Biochemist: The target is an RNase H type-1 domain-containing protein from Actinomycetota.

Its sequence: MSRQYVIEADGGSRGNPGPAAYGTVVRDANDGRIVAEAAGYLGETTNNVAEYNGLVTGLQIVARLDPEAHVEARLDSKLVVEQMSGRWKIKHPDMRQLALQARDAFPAHQVTYTWVPREQNKLADALVNESLDAIAVGSDGEIERLY

The starting antibody Fv, numbered sequentially along each chain: VH: DVQLQESGPSLVKPSQTLSLTCSVTGDSISNFDWSWIRKFPGNRLEYMGFVENDGYKEYNPSLKSRISITRDTSKNQYYLDLNSVTTEDTATYYCANDQKGYWGQGTLVTVSA VL: DIVLTQSPATLSVTPGNSVSLSCRASQSVSNYLHWYQQKSHESPRLLIKYASELESGIPSRFSGSGSGTDFTLSINSVETEDFGMYFCQQDEDNVSTFGGGTKLEIK

Modelled complex:
């Protein structure tokens, strides 16, 4: 019986481009319990870069938990979902590099990508804001919680 | 269903700027990348350029000094400006998301004195 | 620029027969090669994406094959609604290019 995880990934940039951070939540798919949360500051970049970084980080966390798992990655970015699902060609070189990092982080055949509306991605969004708020008060904006 | 509709002048004088609008219905333009493609008399198609949802864009090198593609997400529209036109710019202009196979009906623009 | 050369320029066929249309790229485009149909006074219609993937709603008599530099669009048992122009497009480059087209005409 293979384990299943859900990743809720988000990213945001104030100004787009501007100060940006990613956020990611990893859940056990069987009971919905949060097993990990992460966020990090990215410096000056775009929403798309931030969204991709949330995905890469979430996949890296699952790879450490169980490399044999199946993953549903949920994002409120249609671009990331379509590109990682192979339905959209990746034209921007930064997105190509991040997509390669996602592919290196976890086997593609074990991941399904699902678009969700922004209001169904609130926890990941809160982590993005927590990271940016930490930067504003002089912290490094890096968050990692394991449960 | 996603639908695209081109609008703008059908006749432009040489040396002027050709300005076209693509109106998109059925989805947000923030969800896709969007292209302009033109068809010359004689059935030659030319990809002019695209803009992505975060503003990343690339243009055909043959046009890069004259072309601008922009968007207005509040109106769900994107735009083509082609500066300094000549009669060689006479073509049918399409707005498209060619990755998804979405094309407008096309609008013929004639450049003539 | 990647140049796509389509052949033949014109293909005359009686309905019911099968045909193949060729597209050759000046350098490898991997599988980033797509096929369009355009009838008079209509917008281009996507038939095949990524060399061989049939677009939803396109009749199964259309098929695509090839990779790298040599690609083929096949139409099994041509129907009267199939007459028109056929274009290949590559998007290995971000700014894509189109072939010059093949006109498929009756008899």
């Amino acid at each position: 019986m293979s384990r299943q995880y859900v990743i809720e990934a988000d990213g945001g940039s104030r100004g787009n481009p501007g100060p940006a951070a990613y956020g990611t939540v990893v859940r056990d798919a069987n009971d919905g319990r949060i097993v990990a949360e992460a966020a990090g500051y990215l410096g000056e970049t775009t929403n798309n870069v931030a969204e991709y970084n949330g995905l890469v980080t979430g996949l890296q966390i699952v790879a450490r938990l169980d490399p044999e798992a199946h993953v549903e990655a949920r994002l409120d970015s249609k671009l990331v979902v379509e590109q990682m699902s192979g339905r959209w060609k990746i034209k921007h070189p930064d997105m190509r590099q991040l997509a390669l990092q996602a592919r290196d982080a976890f086997p593609a055949h074990q991941v399904t990508y699902t678009w969700v509306p922004r209001e169904q991605n609130k926890l990941a969004d809160a982590l993005v804001n927590e990271s940016l708020d930490a930067i504003a008060v002089g912290s490094d904006g890096e968050i990692e919680r394991l449960y | 269903d996603v639908q695209l509709q081109e609008s703008g002048p059908s006749l432009v004088k040489p040396s002027q700027t050709l300005s076209l609008t693509c109106s998109v219905t059925g989805d947000s333009i923030s969800n896709f990348d969007w292209s302009w493609i033109r068809k010359f008399p004689g059935n030659r198609l030319e990809y002019m350029g695209f803009v992505e949802n975060d503003g990343y864009k690339e243009y055909n090198p043959s046009l890069k000094s004259r072309i601008s593609i922009t968007r207005d997400t509040s109106k769900n529209q994107y735009y083509l400006d082609l500066n300094s036109v000549t009669t060689e710019d006479t073509a049918t202009y399409y707005c498209a998301n060619d990755q998804k196979g979405y094309w407008g009906q096309g609008t013929l623009v004639t450049v003539s004195a | 620029d990647i140049v796509l050369t389509q052949s033949p320029a014109t293909l005359s066929v009686t309905p019911g027969n099968s045909v193949s249309l060729s597209c050759r790229a000046s350098q490898s485009v991997s599988n980033y090669l797509h096929w369009y149909q355009q009838k008079s006074h209509e917008s281009p219609r996507l038939l095949i994406k990524y060399a061989s993937e049939l677009e939803s709603g396109i009749p199964s008599r259309f098929s695509g094959s090839g990779s790298g530099t040599d690609f083929t669009l096949s139409i099994n048992s041509v129907e009267t609604e199939d007459f028109g122009m056929y274009f290949c497009q590559q998007d290995e480059d971000n700014v894509s290019t189109f072939g010059g087209g093949t006109k498929l005409e009756i008899k």

Structural biologist: All structures and binding changes here are computational predictions, not measurements.

Biochemist: The first trial is VH F50L + VL Y50W. Is that favourable for binding?

Structural biologist: No, it is predicted to be strongly unfavourable. In the starting design, VH Phe50 rests against target Lys91, while VL Tyr50 grazes the target loop from Gly86 to Lys89. The variant cannot be placed reliably, so its new contacts are unknown.

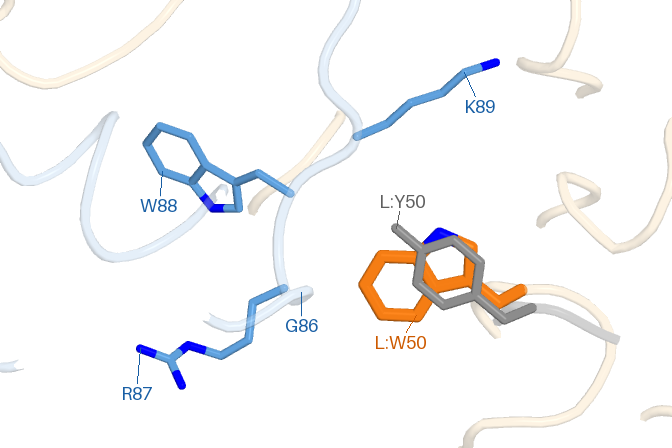
VL Y50W is shown near target Gly86 to Lys89, with the old side chain gray, the new one orange and target residues blue. Each close-up shows one of several predicted models, with close polar atoms joined by dashes; only those that persist from model to model count as bonds in the text.

Biochemist: Is binding preserved, improved or reduced following VH N53A + VH Y56P + VL Y50N?

Structural biologist: Predicted binding is greatly reduced. VH Asn53 normally hydrogen-bonds to target Asn48, and VH Tyr56 lies against target His92 and Pro93. No dependable pose emerges, but alanine cannot make that side-chain bond, and proline may distort CDR-H2.

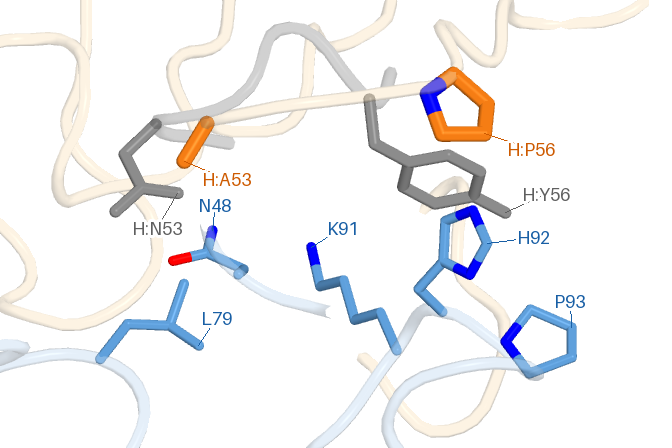
VH N53A + VH Y56P are shown with target Asn48, Leu79, His92 and Pro93.

Biochemist: How does VH F32R + VL D91S + VL E92D fare compared with the current lead?

Structural biologist: It is predicted to fare worse. VH Arg32 meets target Trp88 as the phenylalanine does, and both VL positions keep their backbone hydrogen bonds to target Lys89. These contacts do not explain the decline.

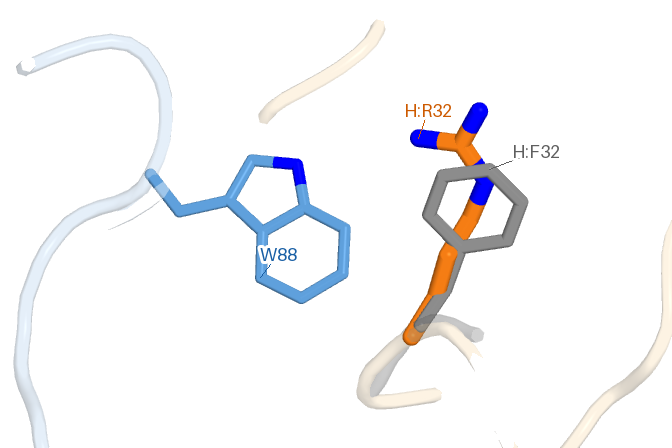
VH F32R is shown beside target Trp88.

Biochemist: Is VH N53R + VH Y56I a favourable change?

Structural biologist: No, modelled binding is far weaker, with no trustworthy pose. Arginine may be too long to replace VH Asn53 neatly at target Asn48, and isoleucine lacks the flat ring that VH Tyr56 offers target His92 and Pro93.

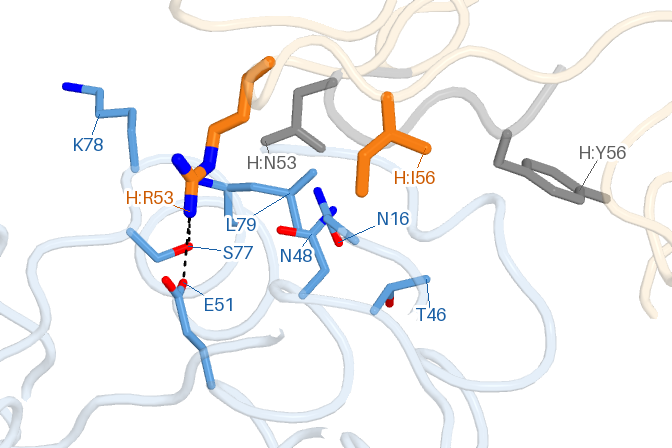
VH N53R + VH Y56I are shown with target Asn48, Glu51 and Leu79.

Biochemist: Does VH F32V + VH F50E preserve, improve or reduce binding?

Structural biologist: It sharply reduces predicted binding. The rings that meet target Trp88 and Lys91 both disappear, and the variant's placement is uncertain. Glutamate could in principle pair with lysine, but the lost packing may matter more.

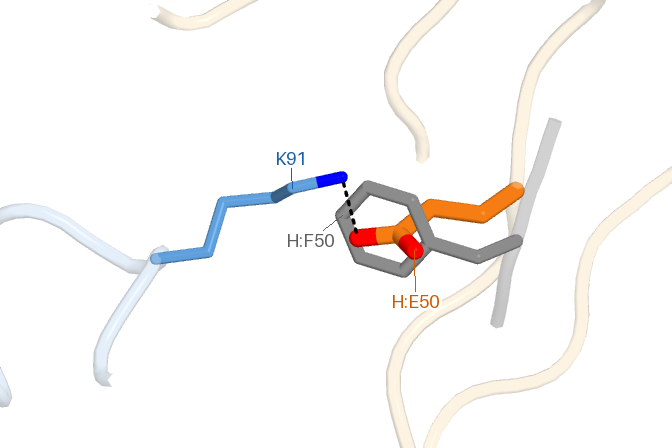
VH F50E is shown beside target Lys91.

Biochemist: How does VH N53R + VL Y32W fare?

Structural biologist: Far worse in the prediction, again without a reliable complex. VL Tyr32 has no stable target contact in the current lead, so replacing VH Asn53, the partner of target Asn48, is a plausible cause, though the bulkier tryptophan could contribute.

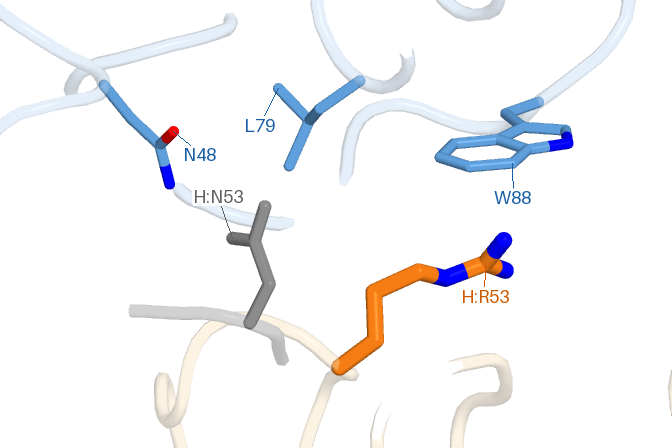
VH N53R is shown with target Asn48, Leu79 and Trp88.

Biochemist: Is VH D33E + VL Y50F favourable compared with the current lead?

Structural biologist: Yes, it is predicted to be favourable and replaces the starting design as the current lead. VH Glu33 keeps the aspartate's salt bridge to target Lys91 and adds packing against it, plausibly through its extra methylene. VL Phe50 only brushes target Gly86 and Arg87. Neither change is tested alone.

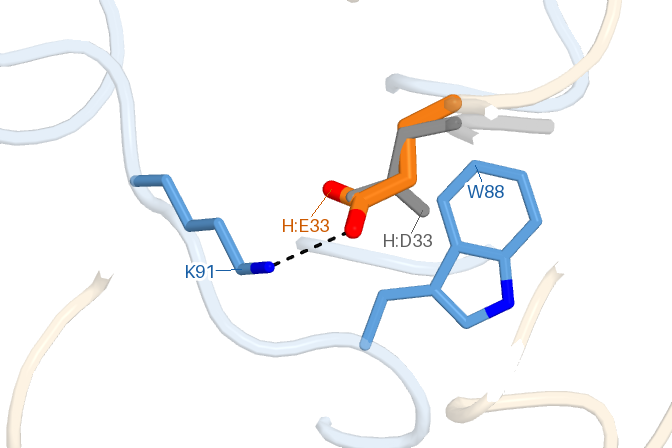
VH D33E is shown with target Trp88 and Lys91.

Biochemist: Is binding preserved, improved or reduced following VH N31D + VH Q99N?

Structural biologist: Computed binding improves, and both changes carry forward. VH Asp31 gives up packing against target Lys78, while the shorter VH Asn99 keeps target Trp88 but releases Lys89. The benefit may be indirect: VH Asp98 gains a salt bridge and VL Asn94 a backbone hydrogen bond to target Lys91, and VH Phe32 reaches target Lys78. Other contacts vanish, including VH Asp27's salt bridge to that same Lys78.

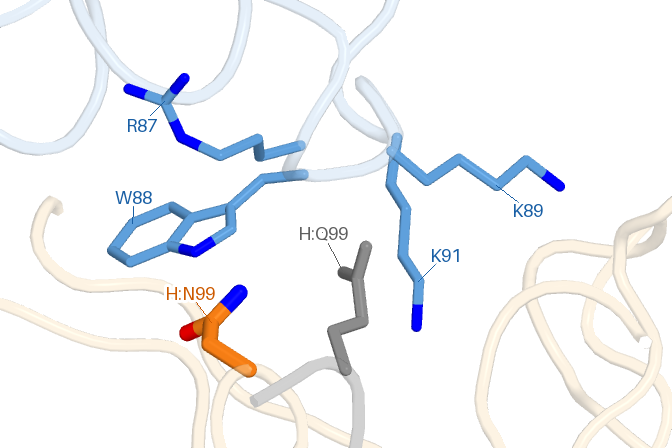
VH Q99N is shown with target Arg87, Trp88, Lys89 and Lys91.

Biochemist: How does VH F32Y + VH E52D + VL S52D fare?

Structural biologist: It is predicted to fare better and becomes the current lead. VH Tyr32 stays against target Trp88 and now hydrogen-bonds to target Lys78, which suits a ring bearing a hydroxyl. VH position 52 remains peripheral, and VL position 52 makes no lasting contact. Elsewhere, VH Asp31 and Asn53 gain packing against target Lys78 and Leu79 respectively, while two VL backbone hydrogen bonds and VH Tyr56's contact with target Pro93 lapse.

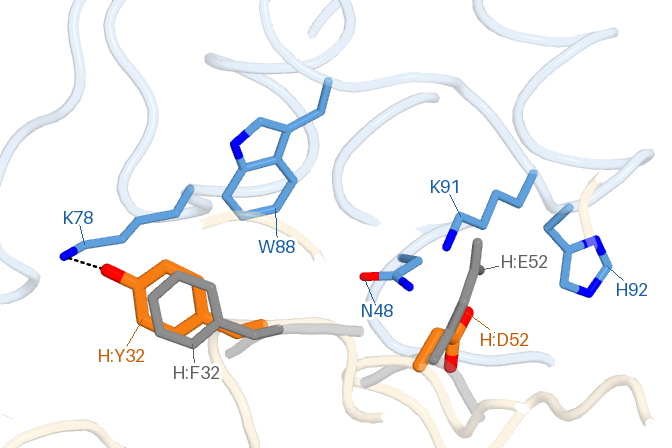
VH F32Y + VH E52D are shown with target Asn48, Lys78, Trp88 and His92.

Biochemist: Is VH F50Q + VH N99Y favourable?

Structural biologist: No, it is modelled as highly unfavourable. VH Gln50 retains packing against target Lys91 and adds a hydrogen bond, and VH Tyr99 still meets target Trp88. However, VH Glu33 and Asp98 both lose their salt bridges to target Lys91, which probably outweighs a new one between VL Glu92 and target Lys89.

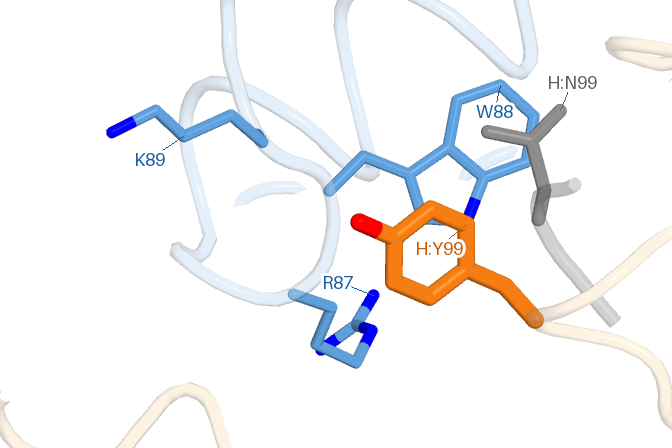
VH N99Y is shown with target Arg87, Trp88 and Lys89.

Biochemist: Does VH N53R + VL N94E preserve, improve or reduce binding?

Structural biologist: Expected binding falls steeply. VH Arg53 still bonds to target Asn48, and trades packing against target Leu79 for a hydrogen bond to Ser77 and a salt bridge to Glu51. But VL Glu94 loses the asparagine's hydrogen bonds to target Lys89 and the Lys91 backbone, along with its packing. That loss may dominate.

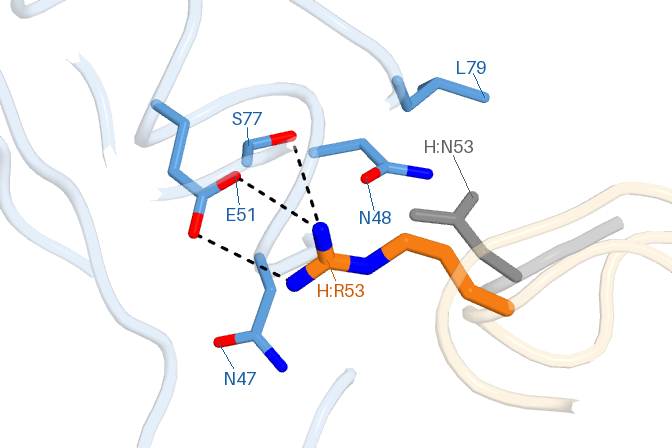
VH N53R is shown with target Asn48, Glu51, Ser77 and Leu79.

Biochemist: How does VH D54R + VL F50R fare?

Structural biologist: Much worse, by prediction. The compact VH Asp54 hydrogen-bonds to target Asn16, Thr46 and Asn48. Arginine there pairs with target Glu51 and Asp76 but approaches the like charge of target Arg118, while VL Arg50 loses the ring's packing against target Arg87. The antibody shifts, breaking the links from VH Tyr32 to target Lys78 and VH Glu33 to target Lys91.

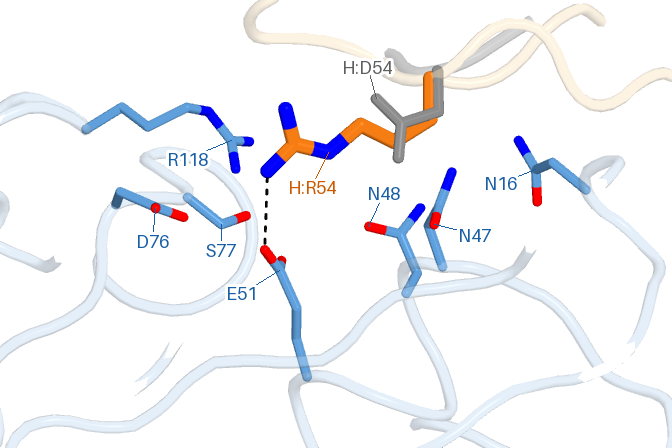
VH D54R is shown with target Asn16, Glu51, Asp76 and Arg118, the old binder overlaid on the new pose.

Biochemist: Is VH D54N + VL E92D favourable?

Structural biologist: No, it is predicted to be unfavourable. VH Asn54 holds target Asn48 but loses the hydrogen bonds to target Asn16 and Thr46, suggesting that these prefer a carboxylate acceptor. VL Asp92 keeps the backbone bond to target Lys89, though it could still share responsibility.

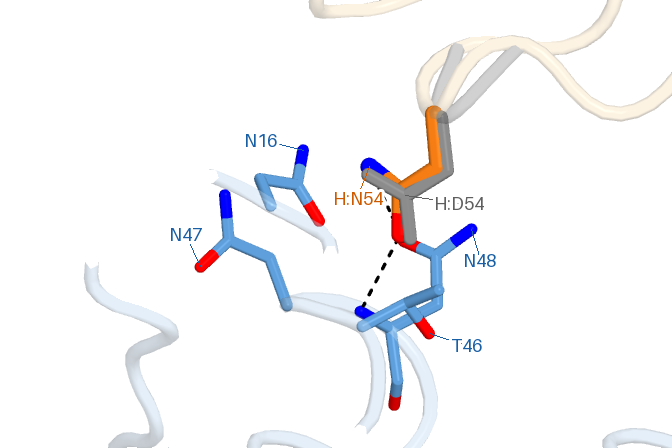
VH D54N is shown with target Asn16, Thr46, Asn47 and Asn48.

Biochemist: Is binding preserved, improved or reduced following VH Y32F + VH E58D + VL F50Y?

Structural biologist: Predicted binding is reduced. VH Phe32 keeps target Trp88 but loses the hydrogen bond to target Lys78, and VH Asp58 loses a faint contact with target Lys91. VL Tyr50 gains a hydrogen bond to the target's Arg87 backbone, apparently too little to compensate.

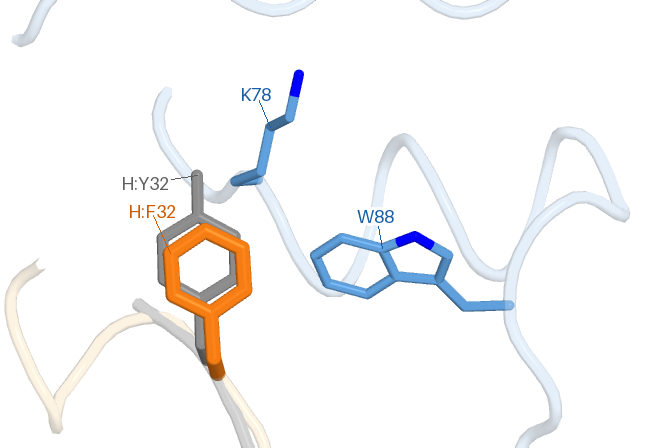
VH Y32F is shown with target Lys78 and Trp88.

Biochemist: Which design is best overall?

Structural biologist: The current lead, predicted to bind far better than the start, with a confidently modelled interface. It carries N31D + F32Y + D33E + E52D + Q99N in VH and Y50F + S52D in VL.

Its sequence: VH: DVQLQESGPSLVKPSQTLSLTCSVTGDSISDYEWSWIRKFPGNRLEYMGFVDNDGYKEYNPSLKSRISITRDTSKNQYYLDLNSVTTEDTATYYCANDNKGYWGQGTLVTVSA VL: DIVLTQSPATLSVTPGNSVSLSCRASQSVSNYLHWYQQKSHESPRLLIKFADELESGIPSRFSGSGSGTDFTLSINSVETEDFGMYFCQQDEDNVSTFGGGTKLEIK

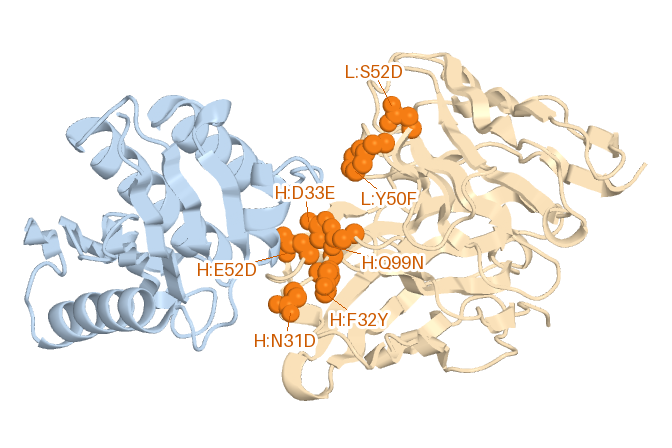
The whole final complex is shown with the target pale blue, the binder pale orange and changed side chains as orange spheres.

Biochemist: What does this target want from a binder?

Structural biologist: The changes come in groups, so individual preferences are inferences. The predictions favour surrounding target Lys91 with acids at VH Glu33 and Asp98, a ring at VH Phe50 and a neutral amide at VL Asn94, which also holds target Lys89. They favour VH Tyr32 for linking target Lys78 and Trp88, and compact polar side chains, VH Asn53 and Asp54, around target Asn48. Rings at VH Tyr56, VL Tyr32 and VL Phe50 meet target His92, Lys89 and Arg87 respectively.

The predictions disfavour combinations that remove the VH rings, put arginine at VH 32, 53 or 54, or replace VL Asn94 with glutamate, and those that gain new contacts at the expense of the salt bridges to target Lys91.